# Nanobody design against a bacterial ASCH domain-containing protein

Target sequence: MNHLVFLEPRAMELEKILSGVKTMIAKEFDPARSNGHSVRPGDRLYFLRNKDECDLRVKATVVRVVPLINCLNEDLSQTLKEMQPKLQLTEEQFDFWSTTKQVLLVEFVSAQKITPIHVASNKITDRSDWIAFEDFSLITE

Starting nanobody, numbered sequentially along the chain: DVQLQESGGGLVQAGGSLRLSCAASGSISDFFIMGWWRQAPGKEREFVARIDSKRRTALADSVKGRFTISIDSAENTLALQMNRLKPEDTAVYYCFAYNYNGYWGQGTQVTVSS

Backbone model:
């Protein structure tokens, strides 16, 4: 499975990923909603700088998923702090995630630049920061 | 496809006890997390308890000391023991399981009368 992952440009996440200091990203998980898509080891991540970018510039491979499903706030904050060397969250991001009900921490390796792949914005109707897709033909012209 | 089925709900007086069970169509050892959520009328579904594959547990503050979550490997079931029940515990209780996908049961009604 492949995933489009829209990053937060004010946090310089793409730059942190390319430098190799950031190897983990947080994903919201809502167990009350069926979205039919999951993330698992071996999945491919394709990063975009933000929601306005149409070019995939970086790929990586998922190696671990740490589910933090309805952890207590203290336990969640402690885990986020322990994972900060990989997560590289800003203070604002840390505050946001530490109050989120259900979180998946997704660790990846082999982050590398790719020849940019243009995403057809008319084929991306989901406003989520995280979009699963099976085939590039579904998102390209 | 995993199917989850809850059982053990019913009507009980305040102070009483109930034991909920959740049976899975596959082996429950395949899940990283299993748990219980509940939904009272007019409210959003809320967390009750969860257990992970290492048997570490977490419970909502409102049920700590009264509820116990456990896995029965011999019966291939998740259980929720509910003691000292209060009218505020009245809700539909849903079994949840996670193995990179999330799965929900159909729910079982628990009604606690005063």
């Amino acid at each position: 499975m492949n995933h489009l992952v829209f990053l937060e440009p004010r946090a310089m996440e793409l730059e942190k990923i390319l430098s190799g200091v950031k190897t983990m990203i947080a994903k919201e998980f809502d167990p009350a909603r069926s979205n039919g898509h999951s993330v698992r080891p071996g999945d491919r991540l394709y990063f975009l700088r933000n929601k306005d970018e149409c070019d995939l510039r970086v790929k990586a491979t998922v190696v671990r998923v740490v589910p933090l499903i309805n952890c207590l706030n203290e336990d969640l904050s402690q885990t986020l702090k322990e994972m900060q060397p990989k997560l590289q969250l800003t203070e604002e991001q840390f505050d946001f995630w530490s109050t989120t009900k259900q979180v998946l921490l997704v660790e990846f390796v082999s982050a590398q630049k790719i020849t940019p792949i243009h995403v057809a914005s008319n084929k991306i109707t989901d406003r989520s920061d995280w979009i699963a897709f099976e085939d590039f033909s579904l998102i390209t012209e | 496809d995993v199917q989850l089925q809850e059982s053990g709900g019913g009507l009980v007086q305040a102070g009483g006890s109930l034991r909920l069970s959740c049976a899975a169509s596959g082996s429950i050892s395949d899940f990283f997390i299993m748990g219980w959520w509940r939904q009272a009328p007019g409210k959003e579904r809320e967390f009750v308890a969860r257990i992970d594959s290492k048997r570490r547990t977490a419970l909502a503050d409102s049920v700590k000391g009264r509820f116990t979550i456990s896995i029965d490997s011999a019966e291939n079931t998740l259980a929720l023991q509910m003691n000292r029940l209060k009218p505020e515990d009245t809700a539909v209780y849903y079994c949840f399981a996670y193995n990179y996908n999330g799965y929900w049961g159909q729910g079982t009604q628990v009604t606690v009368s005063s």

Every structure here is a computed model, and every gain, loss or tie in binding is a prediction rather than a measurement.

## CDR2 and the aromatic residues of CDR3

The first variant changes binder arginine 55 to glycine, at a CDR2 position with no stable contact to the target. It is predicted to bind about as well as the starting design, which remains the parent sequence. Glycine makes no lasting contact either, so this side chain seems to contribute little.

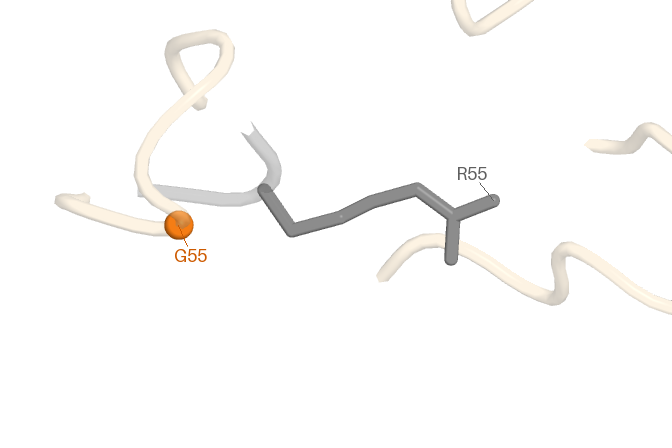
Arginine 55 to glycine, with the old side chain in gray and the new in orange; target residues are blue in the close-ups, though none is near enough to draw here. In every panel, a dashed line is a polar contact in that particular model; a bond that most other predictions lack is treated as absent in the text.

The next variant combines leucine 59 to isoleucine, phenylalanine 96 to glycine and tyrosine 100 to aspartate. In CDR2, Leu59 grazes target Leu72. In CDR3, Phe96 rests on target Phe29, Pro31 and Ile69, while Tyr100 lies against target Arg40, Pro41 and Val65 and hydrogen-bonds through its backbone to target Ser38. This variant is predicted to bind far worse, and no reliable complex emerges. Removing both rings probably costs much of the buried surface.

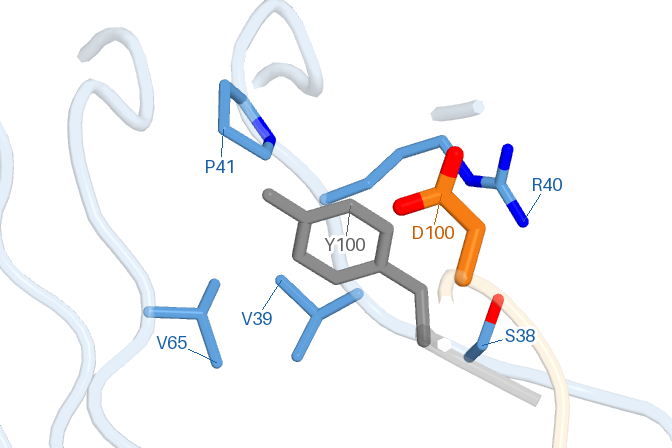
Tyrosine 100 to aspartate, overlaid on the parent's pose, with target Ser38, Val39, Arg40, Pro41 and Val65.

Isoleucine 33 to leucine and arginine 50 to isoleucine come with tyrosine 100 to threonine. Ile33, in CDR1, sits on target Pro67 and Ile69, and Arg50, in CDR2, hydrogen-bonds to the backbone of that Ile69. The combination is predicted to bind worse, and its placement is uncertain. Isoleucine cannot supply arginine's hydrogen bond and threonine covers less surface than tyrosine, so either could contribute.

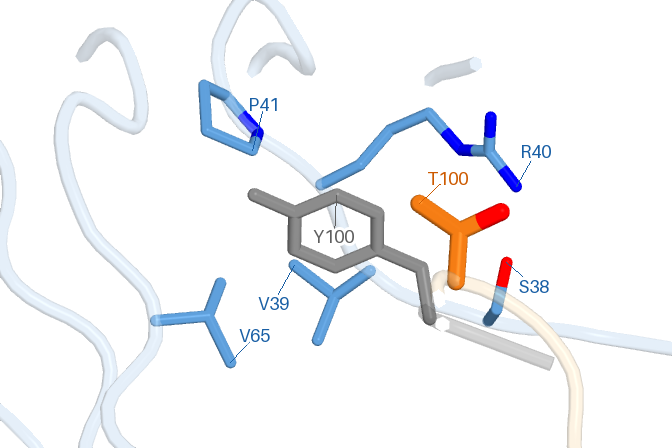
Tyrosine 100 to threonine, superposed on the parent's pose, beside target Ser38, Val39, Arg40, Pro41 and Val65.

Another variant makes isoleucine 33 to tyrosine, phenylalanine 96 to valine and tyrosine 100 to phenylalanine. These positions cover the target's Pro67 and Ile69, its Phe29 and Pro31, and its patch around Pro41. Predicted binding is far worse, with no dependable pose. All the replacements offer nonpolar surface, which suggests that size and shape matter as well.

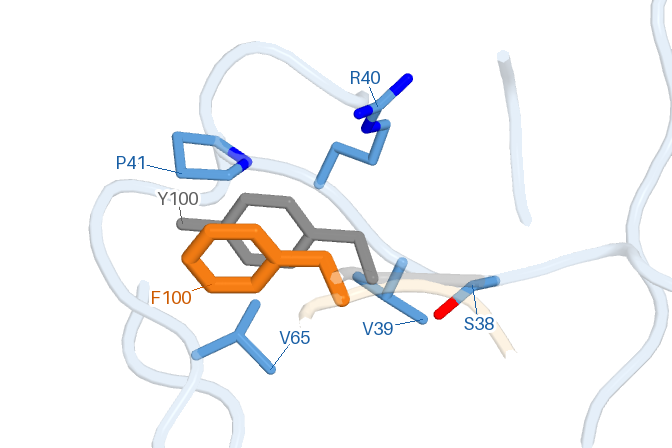
Tyrosine 100 to phenylalanine near target Ser38, Val39, Arg40, Pro41 and Val65.

Isoleucine 33 to methionine, tyrosine 98 to aspartate and tyrosine 100 to arginine are tested together. Tyr98 lies on target Phe29, Pro67 and Ile69, sharing the last two with binder Ile33, while Tyr100 meets target Arg40. The variant is predicted to bind much worse and finds no convincing position. Aspartate would put a charge on a hydrophobic patch, and arginine would face another arginine, both plausible penalties.

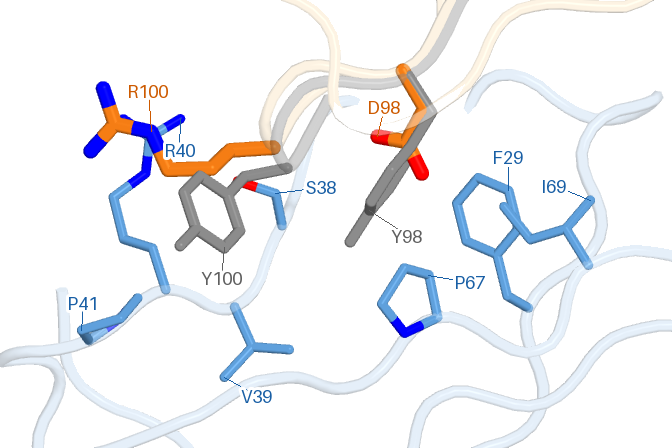
Tyrosine 100 to arginine and tyrosine 98 to aspartate, laid over the parent's pose, with target Phe29, Ser38, Val39, Arg40, Pro41, Pro67 and Ile69.

Within CDR3, phenylalanine 96 to leucine and tyrosine 98 to leucine replace the rings against target Phe29, and asparagine 101 to isoleucine replaces a residue hydrogen-bonded to target Ser38. The result is predicted to bind far worse. Without a trustworthy pose the cause is uncertain, but leucine lacks a flat aromatic face and isoleucine's side chain cannot hydrogen-bond.

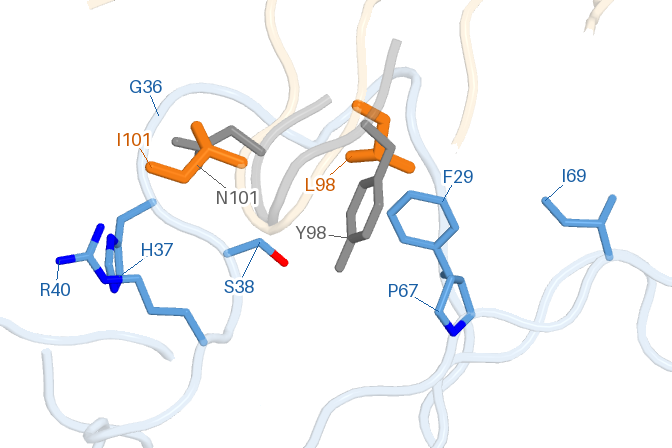
Tyrosine 98 to leucine and asparagine 101 to isoleucine, with target Phe29, Gly36, His37, Ser38, Arg40, Pro67 and Ile69.

Tyrosine 100 to tryptophan, made alone, enlarges the ring that lies on target Arg40, Pro41 and Val65. It is predicted to bind far worse, and the model cannot place the nanobody reliably. An aromatic ring is evidently not enough here, and the site may need tyrosine's particular shape. All these CDR3 variants are dropped, leaving the starting design as the parent sequence.

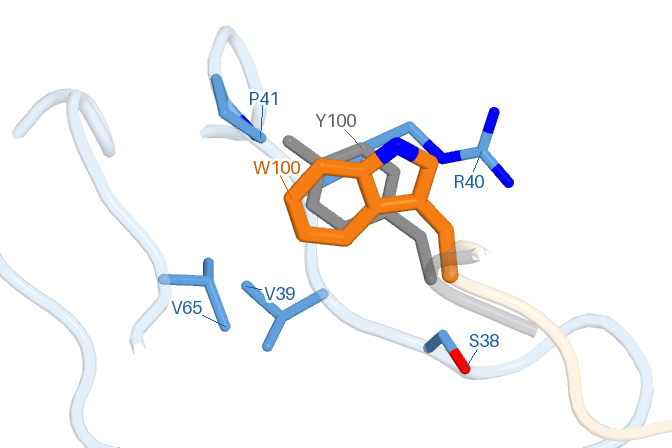
Tyrosine 100 to tryptophan beside target Ser38, Val39, Arg40, Pro41 and Val65.

## CDR1 and the polar edges of the interface

One variant joins phenylalanine 32 to leucine, arginine 50 to lysine and asparagine 101 to aspartate. Phe32, in CDR1, has no persistent contact, while Arg50 bonds to the backbone of target Ile69 and Asn101 to target Ser38. It is predicted to bind better and becomes the parent sequence.

Leu32 now reaches target Pro67. Lys50 lies against target Ile69 and forms a salt bridge with target Glu74, while Asp101 keeps the Ser38 bond and pairs with target Arg40. Binder Phe47 shifts onto target Ile69 and Cys71, both it and binder Trp37 leave target Asn70, and binder Ile33 loses target Ile69. Complementary charges are a likely source of the gain, though no mutation can be credited alone.

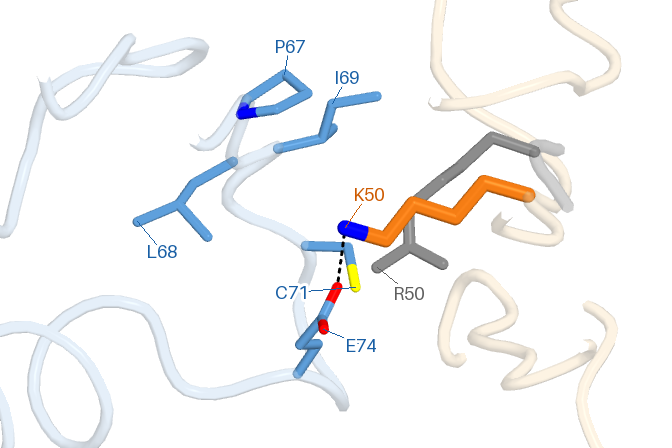
Arginine 50 to lysine, with target Pro67, Leu68, Ile69, Cys71 and Glu74.

Leucine 32 to isoleucine and isoleucine 33 to tryptophan alter the residues on target Pro67, and aspartate 101 to glycine alters the partner of target Ser38 and Arg40. This variant is predicted to bind far worse, has no credible pose and is set aside. Tryptophan may crowd the proline, and glycine has no side chain for polar contacts.

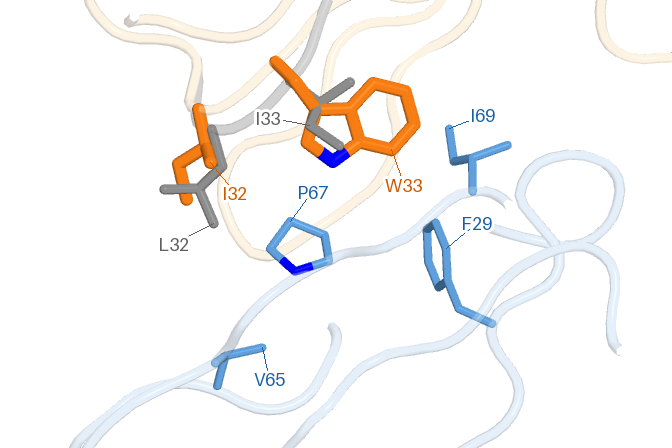
Isoleucine 33 to tryptophan and leucine 32 to isoleucine, near target Phe29, Val65, Pro67 and Ile69.

Aspartate 30 to serine, leucine 59 to threonine and glycine 102 to asparagine involve one position in each CDR. Asp30 and Gly102 have no regular partners, and Leu59 only brushes target Cys71 and Asn73. Together they are predicted to bind better, and all three enter the parent sequence.

Ser30 still makes no stable contact, while the backbone of Thr59 hydrogen-bonds to target Asn73. Asn102 rests on target Pro31, bonds to the backbone of target Asp30, Pro31 and Arg33, and uses its own backbone to bond to target Asn35. An amide suits a loop with exposed backbone groups, making Asn102 a plausible but unproven contributor.

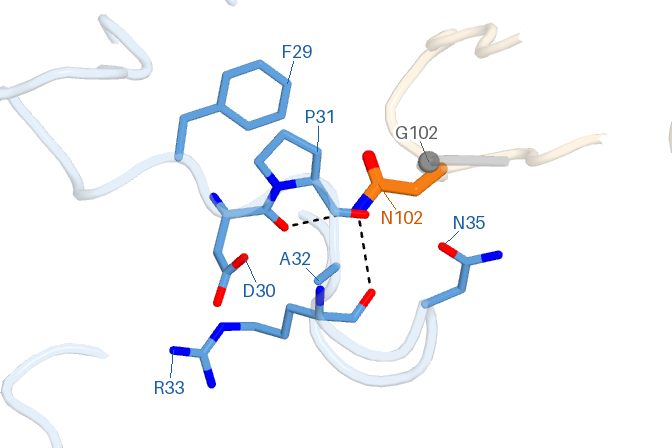
Glycine 102 to asparagine, with target Phe29, Asp30, Pro31, Ala32, Arg33 and Asn35.

Aspartate 101 to threonine is a single mutation of a residue that touches target Asn35, hydrogen-bonds to target Ser38 and pairs with target Arg40. It is predicted to bind worse, so aspartate stays. Threonine manages a hydrogen bond to Arg40 but loses the rest, suggesting that a neutral hydroxyl is a poor substitute for the carboxylate.

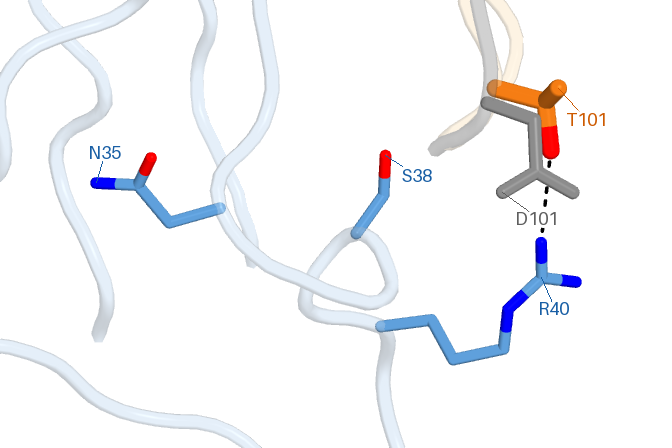
Aspartate 101 to threonine beside target Asn35, Ser38 and Arg40.

Lysine 50 to tyrosine, threonine 59 to serine and aspartate 101 to serine change the binder's partners for target Glu74, Asn73 and Arg40, respectively. The variant is predicted to bind worse and is not kept. Tyr50 still lies on target Ile69, but Ser59 only skims target Leu72 and Ser101 hardly reaches target Ser38. Binder Asn102 gains a hydrogen bond to target Ser34, and binder Trp37 loses target Ile69. The missing salt bridges probably account for some of the decline.

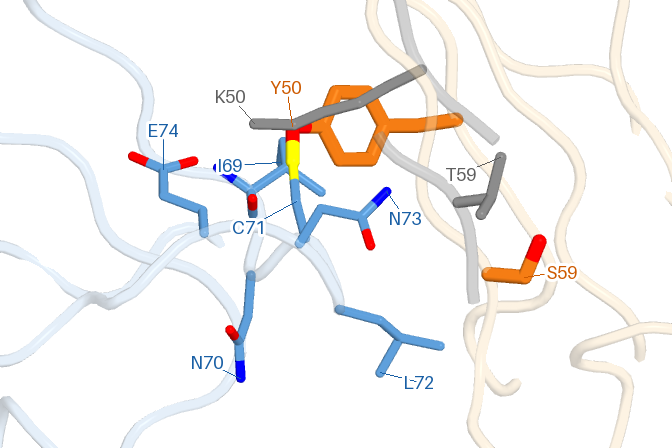
Lysine 50 to tyrosine and threonine 59 to serine, with target Ile69, Asn70, Cys71, Leu72, Asn73 and Glu74.

## Around position 96 and the end of CDR2

Phenylalanine 96 to histidine, tyrosine 100 to serine and tyrosine 103 to arginine all fall in CDR3. Phe96 currently rests on target Pro31, Tyr100 covers target Arg40, Pro41 and Val65, and Tyr103 just grazes target Asn35. Binding is predicted to be far worse, with no settled pose. A more polar ring at 96 and no ring at 100 would likely weaken the packing.

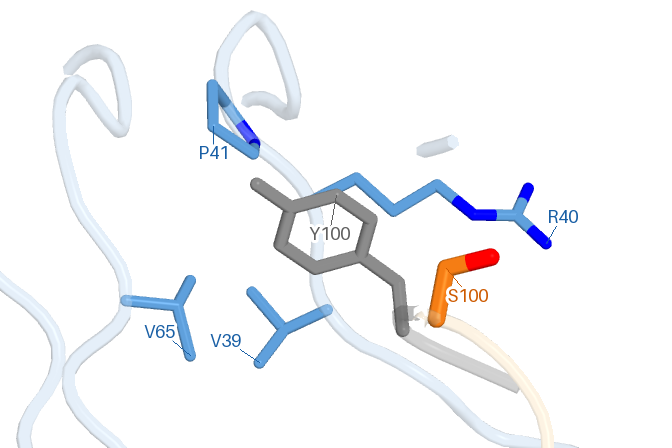
Tyrosine 100 to serine near target Val39, Arg40, Pro41 and Val65.

Phenylalanine 96 to leucine, this time alone, swaps the ring on target Pro31 for a branched chain. The variant is predicted to bind worse. Leu96 still touches Pro31. Elsewhere, binder Leu32 loses target Pro67, while binder Ala58 and Lys64 pick up target Asn73 and Leu72, respectively. The contacts do not clearly explain the result, though phenylalanine may simply fit the proline more closely.

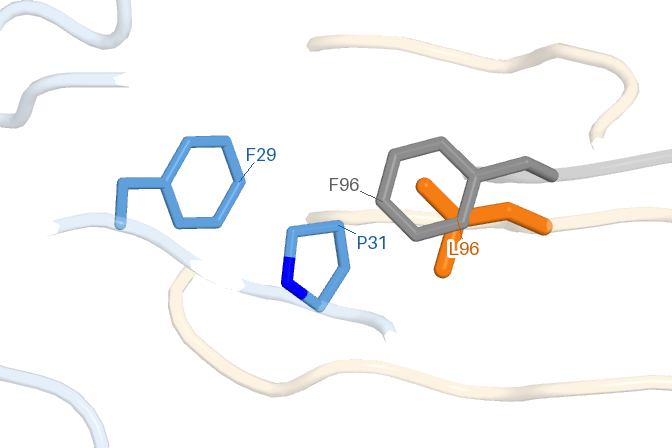
Phenylalanine 96 to leucine, with target Phe29 and Pro31.

Phenylalanine 96 to tyrosine comes with tyrosine 98 to arginine and tyrosine 100 to glycine. The original rings cover, in turn, target Pro31; target Phe29, Pro67 and Leu104; and target Arg40, Pro41 and Val65. This combination is predicted to bind far worse and gives no reliable complex. A charge at 98 and a gap at 100 probably both suit these surfaces poorly. The parent sequence keeps all three rings.

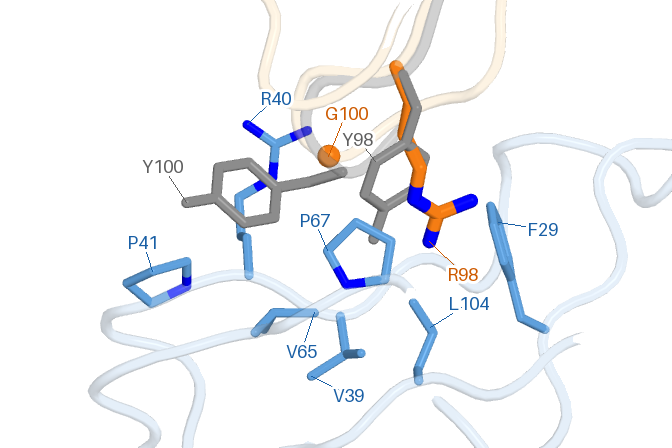
Tyrosine 98 to arginine and tyrosine 100 to glycine, overlaid on the parent's pose, with target Phe29, Val39, Arg40, Pro41, Val65, Pro67 and Leu104.

Alanine 58 to glycine removes a CDR2 methyl group that lightly touches target Cys71, Asn73 and Glu74. This variant is predicted to bind better and becomes the parent sequence. Gly58 itself only brushes Cys71 and Asn73, but binder Thr59 gains a backbone-to-backbone hydrogen bond with target Leu72, and binder Lys64 settles against that leucine. Glycine's small size or flexibility may let the two backbones approach.

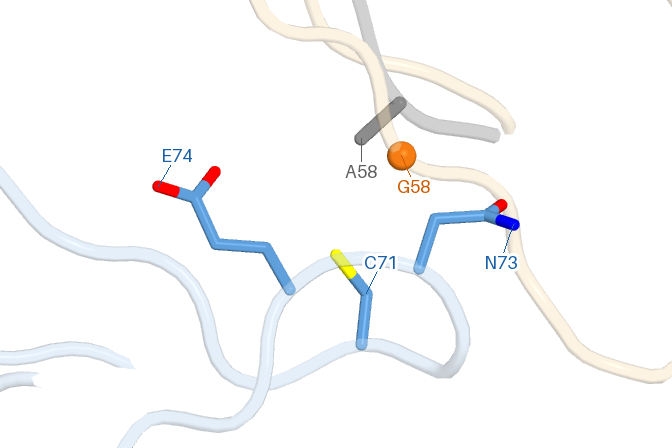
Alanine 58 to glycine beside target Cys71, Asn73 and Glu74.

Phenylalanine 96 to tyrosine, aspartate 101 to glutamate and asparagine 102 to threonine are combined. In the parent sequence, Phe96 touches target Phe29 and Pro31, Asp101 engages target Ser38 and Arg40, and Asn102 rests on Pro31 and bonds to the backbone of target Asp30 and Arg33. The variant is predicted to bind worse and is discarded. Glu101 preserves aspartate's contacts, but Tyr96 and Thr102 touch only Pro31, and binder Trp37 loses target Ile69. The lost packing and backbone bonds are likely causes, though their shares cannot be separated.

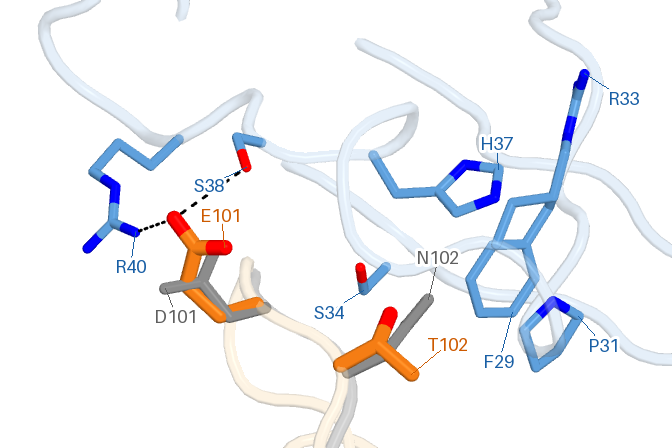
Asparagine 102 to threonine and aspartate 101 to glutamate, with target Phe29, Pro31, Arg33, Ser34, His37, Ser38 and Arg40.

## The whole interface

The best design is the Gly58 variant, which also carries Ser30, Leu32, Lys50, Thr59, Asp101 and Asn102. It is predicted to bind far better than the starting nanobody, and its interface is modelled with confidence.

Final sequence: DVQLQESGGGLVQAGGSLRLSCAASGSISSFLIMGWWRQAPGKEREFVAKIDSKRRTGTADSVKGRFTISIDSAENTLALQMNRLKPEDTAVYYCFAYNYDNYWGQGTQVTVSS

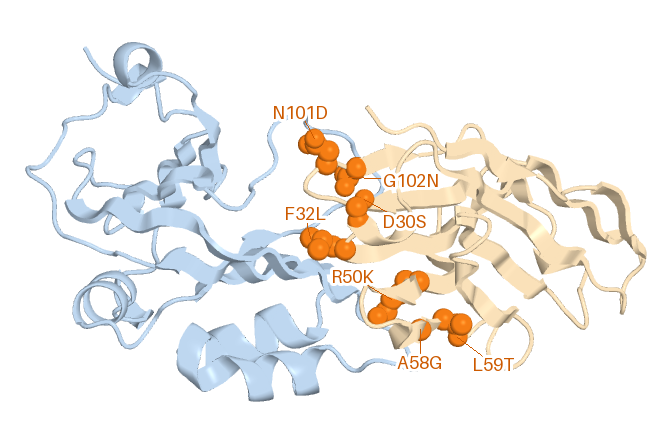
The final complex, with the target in pale blue, the binder in pale orange and side chains that differ from the start as orange spheres.

The predictions favor a closely fitted aromatic core in the binder: Phe96 on target Phe29 and Pro31, Tyr98 on target Phe29, Pro67 and Leu104, and Tyr100 on target Arg40, Pro41 and Val65. Aliphatic binder residues Leu32 and Ile33 cover target Pro67. From the framework, Trp37 and Phe47 meet target Ile69, and Trp104 meets target Pro31.

Around that core, the predictions favor complementary polar groups. Binder Asp101 supplies an acid for target Arg40 and Ser38, and binder Asn102 an amide for the backbone of target Asp30 and Arg33. Binder Lys50 and Arg56 offer positive charge to target Glu74, although the like-charged binder Asp52 also lies close to it. Glycine at binder position 58 appears to leave room for backbone pairing with target Leu72.

The changes to avoid, on these predictions, are tryptophan at binder position 100, leucine at 96 and threonine at 101, each unfavorable on its own. Combined mutations also argue against shrinking or charging the core rings, placing bulky aromatics at 33, and giving up the salt bridges.